Researcher: One arginine on the target, a Sel1 repeat family protein from Alphaproteobacteria, meets both chains of this antibody Fv.

The target reads: MSVAAAEMVGSADDLFRLGINFSVGRTGRADLVEAHKWFNLAAQRGSRSAILHREEIASELSAGEIARALRAAREWIATH

The starting Fv reads: VH: EVQLVESGGGLVQPGGSLRLSCAASGFTFSRYFMTWVRQAPGKGLEWVSVIYDEEDIYYADSVKGRFTISRHNSKNTLFLQMNSLRAEDTAVYYCARLTDWLGIDVWGQGTTVTVSS VL: DIQMTQSPSSLSASVGDRVTITCRASQSTTNFVNWYQQKPGKAPKLLIFATDTLQTGAPSRFSGSGSGTDFTLTISSLQPEDFATYYCQQNNNGLSYTFGQGTKLEIK

The two are predicted to dock like this:
């Protein structure tokens, strides 16, 4: 599922799958900052699995990276 | 043993200034977001400010423009500079640590600020 | 800002009772709600984060639920040490933090 398609549908499951794809690098190199963002958004929409996955990847990120991911999630919410 | 220890509280006149400090120990300070929360005598909790990093800082409307949060990661210290103090700023001020779920999982014991003529 | 209104403001209950405390947000939100316990003269203590996730070390008799504007803290079987004031808190995705006004729980 593409980022654009998830933004159109917006279900918790769609956003969770975006987090998974970025965490494993399904379209290239893994991007854990993006994964954190999408797990955060999925969790906010009710994905319980996203809560645990976000916790797992946060342990591999610096505080600055987590702050960037949180800011990106806030910006996404503000425009969607 | 995770600890946060506040200092710098005291009695100050309206319009005055005070600087609170918070010494952190028992964890990697630079990995955590930090916040200040206050509680007026007999009242509930009121958030004051949060620092995610030096360029990502937010304030409650009631203190915006008067208070400044900052931190020195190499010294494990959080600060709150309070200017133009008012009687309604009278409270116990808690230094606090945030999780990345933005819950407050560690609190200091608080330092008391009294703003009175 | 999102306002959080707790109810009841105070309540009395007996040991063993099921206790429910609610918070209502002034706006429908997908944000998480956290719950804190505060005993007199002490700093607050985190019980529940992310609306329904129990904090490590918190007793399992505490649970949280809710979505949208309505959120609930439940104590399944009240114990004597649960005498305290409880606060809900929302974080508006990190932009601002708002606590409810508190619920004082008294035993008896």
């Amino acid at each position: 599922m593409s980022v654009a398609a998830a933004e159109m549908v917006g279900s918790a499951d769609d956003l969770f799958r975006l987090g998974i794809n970025f965490s494993v690098g399904r379209t290239g190199r893994a991007d854990l900052v993006e994964a954190h963002k999408w797990f955060n958004l999925a969790a906010q929409r009710g994905s319980r699995s996203a809560i645990l996955h976000r916790e797992e990847i946060a342990s591999e990120l610096s505080a600055g990276e987590i702050a960037r991911a949180l800011r990106a999630a806030r910006e996404w919410i503000a425009t969607h | 043993e995770v600890q946060l220890v506040e200092s710098g509280g005291g009695l100050v006149q309206p319009g005055g200034s005070l600087r609170l400090s918070c010494a952190a120990s028992g964890f990697t300070f630079s990995r955590y977001f930090m916040t200040w929360v206050r509680q007026a005598p007999g009242k509930g909790l009121e958030w004051v400010s949060v620092i995610y990093d030096e360029e990502d800082i937010y304030y409650a409307d009631s203190v915006k423009g008067r208070f400044t949060i900052s931190r020195h990661n190499s010294k494990n210290t959080l600060f709150l500079q309070m200017n133009s103090l008012r009687a309604e700023d009278t409270a116990v001020y808690y230094c606090a640590r945030l999780t990345d779920w933005l819950g407050i999982d560690v609190w200091g014991q608080g330092t008391t600020v009294t703003v009175s003529s | 800002d999102i306002q959080m209104t707790q109810s009841p403001s105070s309540l009395s209950a007996s040991v063993g009772d099921r206790v429910t405390i609610t918070c209502r947000a002034s706006q429908s939100t997908t944000n998480f709600v956290n719950w804190y316990q505060q005993k007199p003269g002490k700093a607050p203590k985190l019980l529940i984060f992310a609306t329904d996730t129990l904090q490590t070390g918190a007793p399992s008799r505490f649970s949280g639920s809710g979505s949208g504007t309505d959120f609930t803290l439940t104590i399944s079987s009240l114990q004597p040490e649960d005498f305290a004031t409880y606060y809900c808190q929302q974080n508006n995705n990190g932009l601002s933090y708002t606590f409810g006004q508190g619920t004082k729980l008294e035993i008896k």

Where does that arginine fit in?

Modeller: It is R74, in a mostly helical site that also includes R48, R54 and R71. Numbering runs sequentially along each chain; binder residues carry VH or VL, and bare ones are the target's. Every structure and outcome here is a computed prediction about the interface, not a measurement.

Researcher: What does VH R31K/F33W/D100I do to predicted binding?

Modeller: Decline, and a large one. In the start, VH R31 hydrogen-bonds to the L61 backbone, VH F33 rests on A63, I66, A67 and L70, and VH D100 forms a salt bridge with R54. Isoleucine cannot pair with that charge, but the variant has no reliable placement, so the cause stays open.

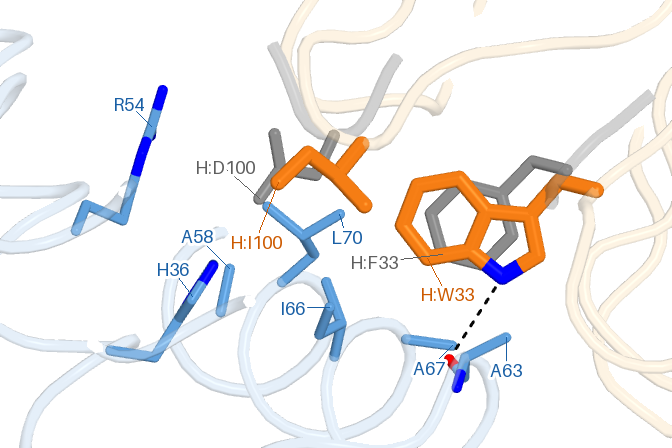
VH F33W/D100I near target R54, I66 and L70, with old side chains gray, new ones orange and target residues blue. Here and below, any dashes link polar atoms that lie close in one sampled model; some don't hold up in repeat predictions, and the text doesn't count them.

Researcher: I'm thinking about VH D53N/Y58F/L102Y with VL T30R. Worth it?

Modeller: Probably not; binding is predicted to fall sharply. The mutations remove the charge VH D53 offers R71 and the hydroxyl VH Y58 offers R74. They also enlarge residues that graze L70 and Q44. The new contacts are too uncertain to single out a cause.

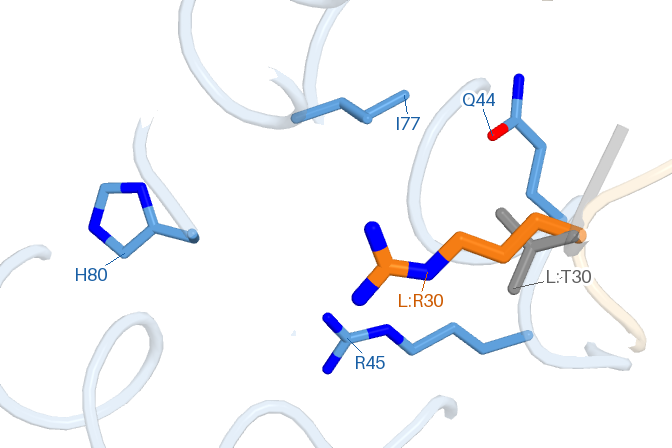
VL T30R with target Q44, R45, I77 and H80.

Researcher: Would VH D53E with VL F32Y outcompete the incumbent, our best design so far?

Modeller: No, it is predicted to lose. Both mutations are conservative, lengthening the acid that pairs with R71 and adding a hydroxyl to the ring against A43 and Q44. Space may be tight at either spot, but no dependable complex emerges to show it.

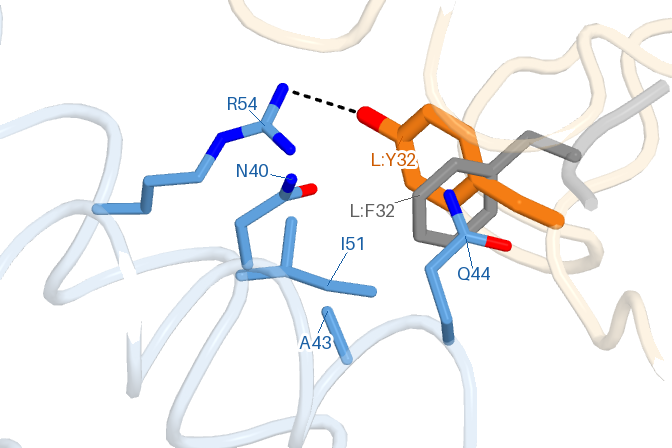
VL F32Y with target N40, A43 and Q44.

Researcher: Quick check on VH Y58N with VL N93F: gain, loss or wash?

Modeller: A predicted wash. VL F93 gives up a hydrogen bond to Q44, lies against N40, Q44, A73, R74 and I77, and keeps the backbone bond to R74. VH N58 lets go of R74, and VH D53 of R71. Target E55 gains a bond from VH W101 but sits near the like charge of VH D100. Gains and losses may cancel.

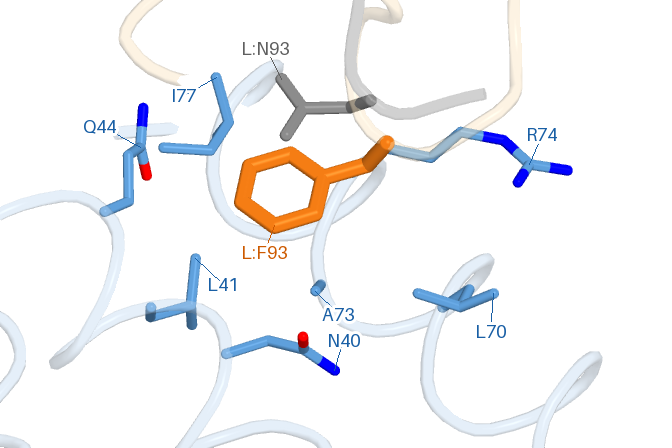
VL N93F with target N40, Q44, R74 and I77.

Researcher: A verdict on the predicted effect of VL T30N/D52W?

Modeller: Improvement, and this becomes the incumbent. In CDR-L2, VL W52 trades a salt bridge with R48 for packing against G46, R48 and I51, while VL N30 still only brushes Q44. A broad ring covering isoleucine and the arginine's flank plausibly outweighs the ion pair, though the mutations are not tested apart. Elsewhere, VH D100 meets I66, VH W101 bonds to E55, and VH D53 loses its bridge to R71.

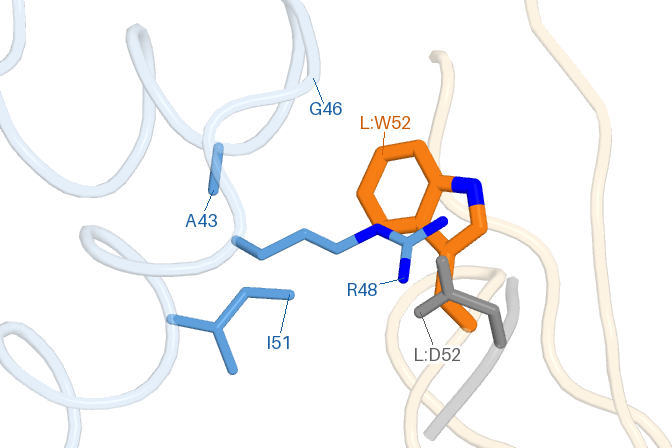
VL D52W with target G46, R48 and I51.

Researcher: Is VH F33T/D100W with VL W52E/N93D worth making?

Modeller: Probably not; a steep drop is expected. It removes the rings lying against I66 and I51, replaces the acid beside R54 with a bulky ring, and puts a charge at the amide bonded to Q44. The prediction settles on no clear arrangement, so blame cannot be divided.

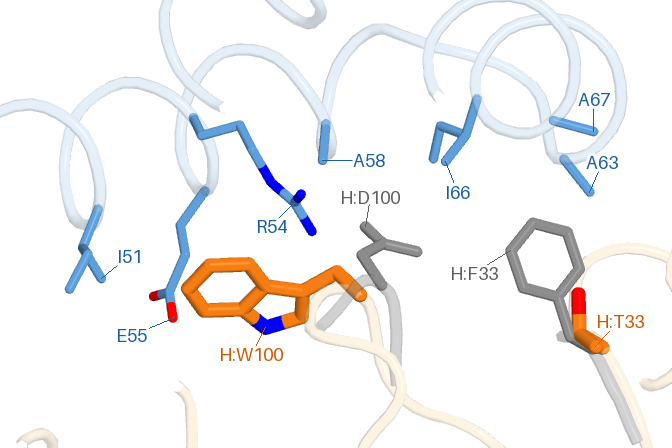
VH D100W/F33T, overlaid on the earlier design's pose, with target R54, A63 and I66.

Researcher: Would VH D56E/W101F with VL L95E beat the incumbent?

Modeller: No, it is predicted to lose badly. VH W101, in CDR-H3, covers A43, I51 and R54 and bonds to E55; phenylalanine is smaller and lacks the ring NH. The other mutations lengthen the acid at R71 and swap the leucine against R74 for an acid. Their new contacts are unresolved.

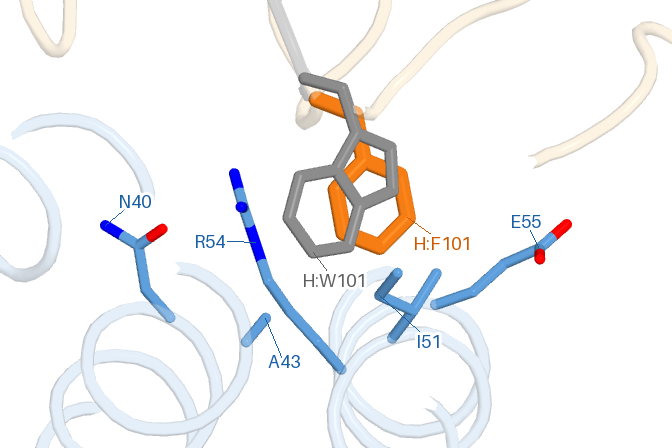
VH W101F with target A43, I51, R54 and E55.

Researcher: VH D56E with VL F32D/N93Q: gain, loss or wash?

Modeller: A predicted gain, and all three carry forward. VH E56 bridges both R71 and R74, where the incumbent's aspartate reaches only R71, so extra length may help. VL D32 gives up the packing on A43 and Q44, and VL Q93 drops the Q44 bond but holds R74. VH D100 leaves I66 for H36 and A58, and VH W101 loses its E55 bond. No mutation earns the credit alone.

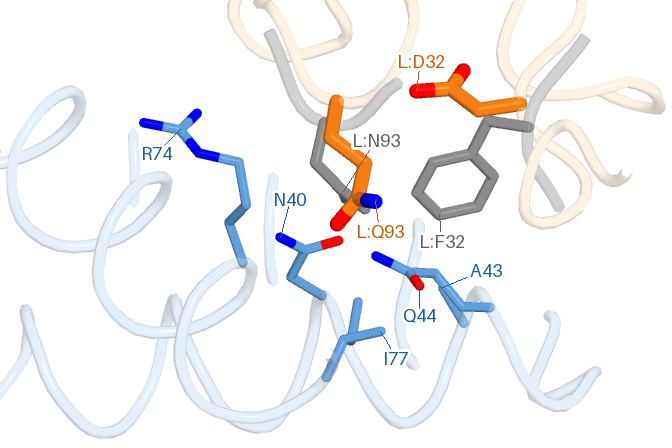
VL N93Q/F32D with target A43, Q44 and R74.

Researcher: Sum up the prediction for VH R31S with VL T53I.

Modeller: Decline, a steep one. VH R31 bonds to the backbone of S59 and L61, whereas serine only skims A63. VL I53 settles against I51 and VL Q93 gains I77. The lost bonds may matter in this setting, but the serine's effect is not isolated.

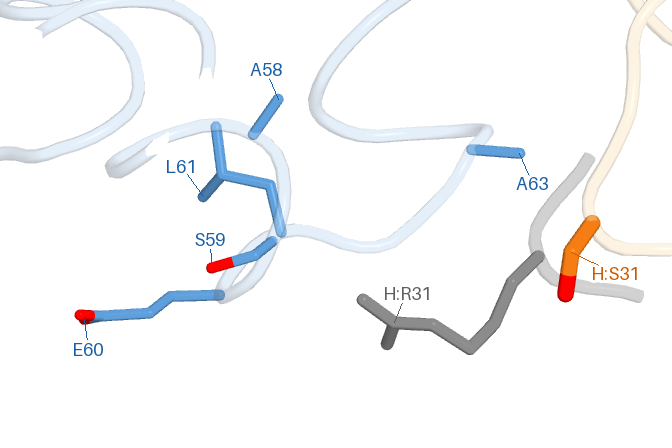
VH R31S with target S59, L61 and A63.

Researcher: What about VH Y32M/F33L/E56A/W101R? Worth it?

Modeller: Probably not; predicted binding falls a long way. Two aromatics near A63 go, as does the acid serving R71 and R74. VH R101 would also bring positive charge next to R54. Repulsion is only a guess, since the complex is poorly defined.

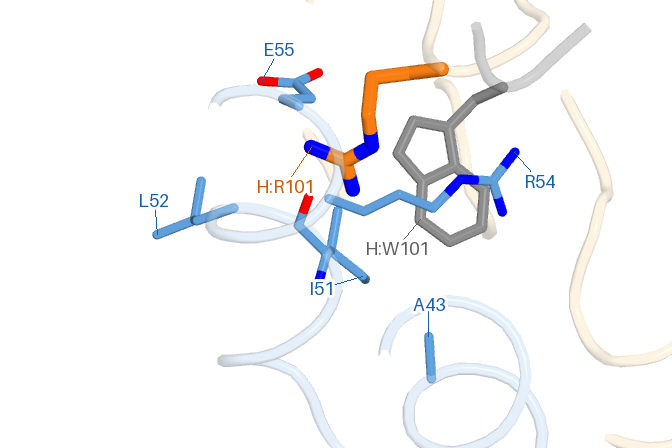
VH W101R, overlaid on the earlier design's pose, with target I51, R54 and E55.

Researcher: Could VH D53P with VL L95F displace the incumbent?

Modeller: No, it is expected to fall far behind. VH D53 now only grazes A67 and R71, so lost contact explains little. Proline might distort CDR-H2, or phenylalanine might crowd R74 where leucine fits, but there is no trustworthy structure to decide.

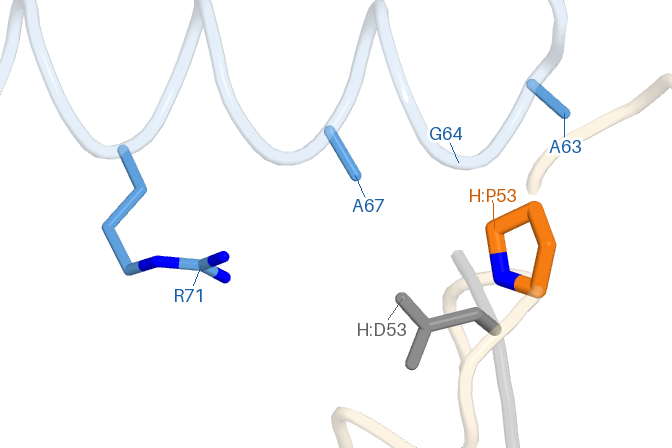
VH D53P with target G64, A67 and R71.

Researcher: Gain, loss or wash for VH R31S/W101A with VL T29I?

Modeller: A large predicted loss, with no convincing docking. VL T29 has no lasting contact to lose, but the arginine bonded to S59 and L61 goes. Alanine also cannot cover A43, I51, R54 and E55 as VH W101 does, which plausibly leaves a gap.

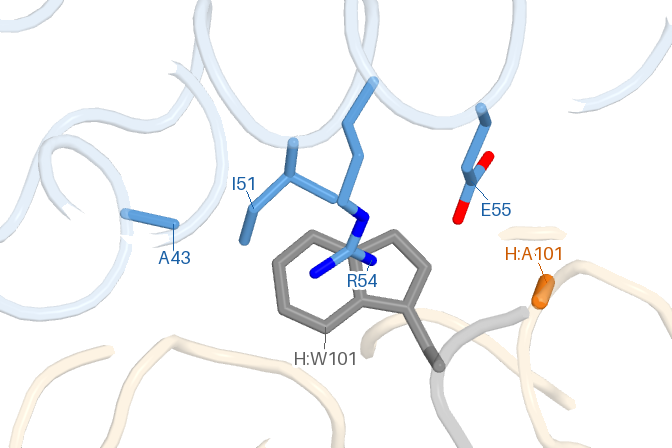
VH W101A with target A43, I51 and R54.

Researcher: A verdict on the prediction for VH S30R/D100N with VL A50V/Q93L?

Modeller: Decline. VH N100 loses H36, R54 and A58 and lies against I66 instead, which suggests the acid's charge matters. VH R30 finds no stable partner, VL V50 loosens the contact with I51, and VL L93 adds N40 and L70. The whole Fv shifts, and VH R31 loses its bonds to the target backbone.

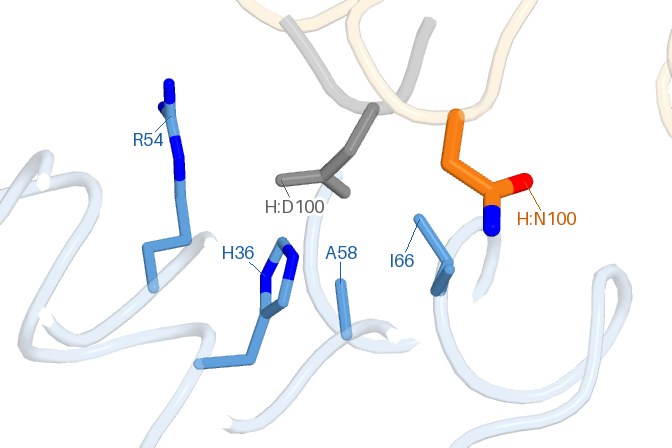
VH D100N with target H36, R54, A58 and I66.

Researcher: I'm considering VH R31S/F33P/Y58E with VL T29I. Worth it?

Modeller: Probably, yes. A gain is predicted, making this the incumbent. The mutated residues explain little: VH S31 only brushes the stretch around L61, VH P33 keeps just A63, and VH E58 and VL I29 hold nothing steadily. However, VH Y52 and VH E56 now meet A67, and VH D53 meets G64, although VH E56 loses R74. Smaller CDR-H1 residues may let CDR-H2 settle closer. Evidently the cost of VH R31S, if any, depends on its company.

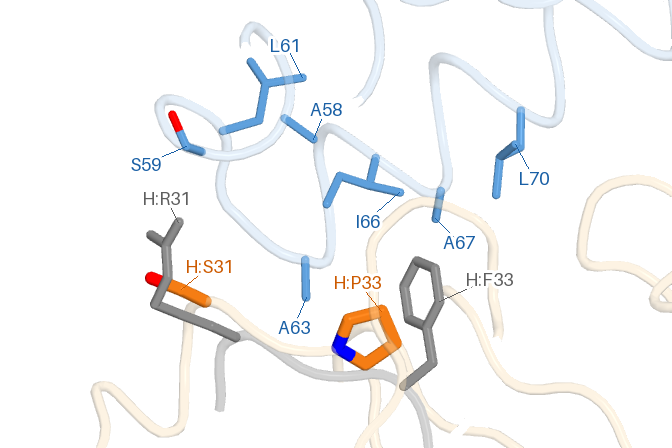
VH R31S/F33P with target L61, A63, I66 and A67.

Researcher: Would VH Y32F/P33K with VL N31L outcompete the incumbent?

Modeller: No, a heavy loss is predicted. Leucine cannot make the side-chain bond from VL N31 to the Q44 backbone. Lysine brings a long, charged chain to A63, and the neighbouring ring loses its hydroxyl. The variant's placement is too doubtful to say which matters.

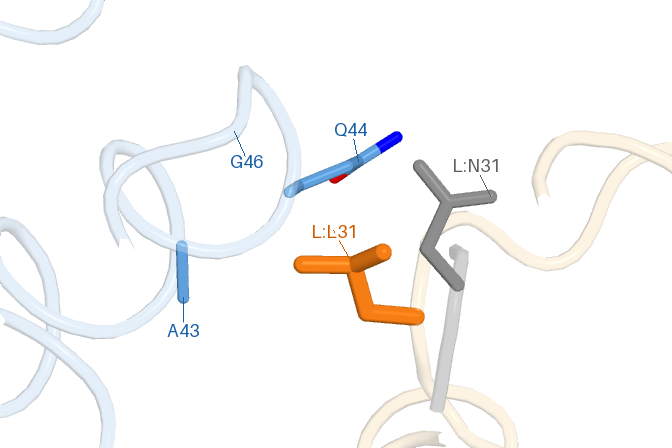
VL N31L, overlaid on the earlier design's pose, with target A43, Q44 and G46.

Researcher: Quick check on VH E56L/D100V: gain, loss or wash?

Modeller: A large predicted loss. VH E56 pairs with R71, while VH D100 pairs with R54 and bonds to H36 and the E55 backbone. No credible complex emerges, plausibly because hydrophobic side chains leave both arginines without their acids.

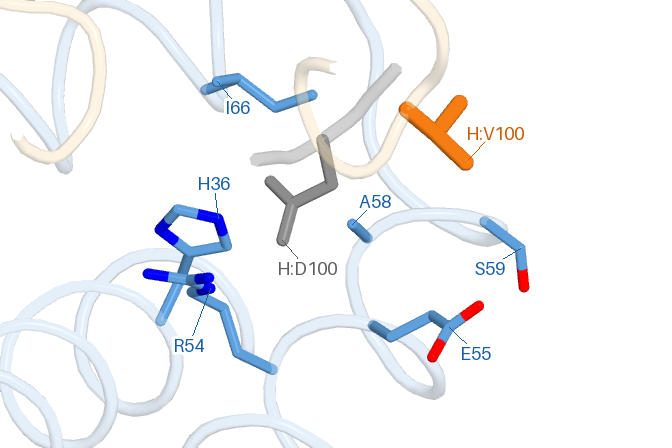
VH D100V with target H36, R54, E55 and A58.

Researcher: Which design comes out best overall?

Modeller: The one carrying VH R31S/F33P/D56E/Y58E and VL T29I/T30N/F32D/D52W/N93Q. It is predicted to bind far better than the start, with moderate confidence in the interface.

Its sequence is: VH: EVQLVESGGGLVQPGGSLRLSCAASGFTFSSYPMTWVRQAPGKGLEWVSVIYDEEEIEYADSVKGRFTISRHNSKNTLFLQMNSLRAEDTAVYYCARLTDWLGIDVWGQGTTVTVSS VL: DIQMTQSPSSLSASVGDRVTITCRASQSINNDVNWYQQKPGKAPKLLIFATWTLQTGAPSRFSGSGSGTDFTLTISSLQPEDFATYYCQQNNQGLSYTFGQGTKLEIK

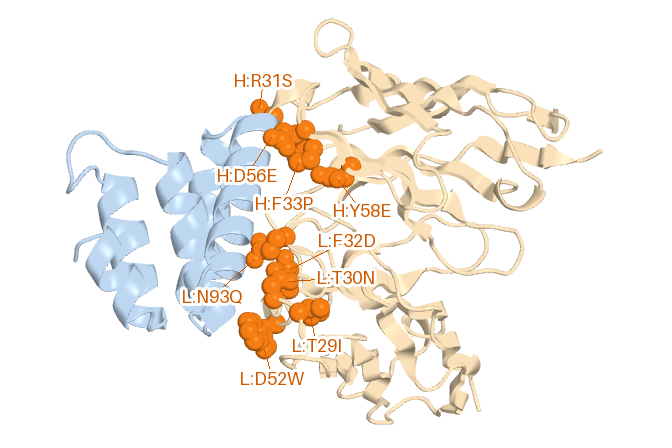
The final complex, target pale blue and binder pale orange, with side chains that differ from the start as orange spheres.

Researcher: So what does this target want from a binder?

Modeller: The predictions favor acids at two arginines: VH D100 for R54 and nearby H36, and VH E56 for R71. They favor broad rings around I51, with VH W101 also covering A43 and R54, and VL W52 lying along R48. Not every arginine needs an acid: R74 is held by packing from VL L95 and VL Q93, plus a backbone bond that survives several side chains at VL 93. Amides at VL N31 and VL Q93 suit the Q44 backbone and N40. Proline at VH 33 can serve at A63, with VH Y52 covering A67 and L70.

They disfavor neutralizing VH 56 or replacing VH D53, VH D100, VH W101 or VL L95. Every variant doing so is predicted to bind worse, though each also carries other mutations.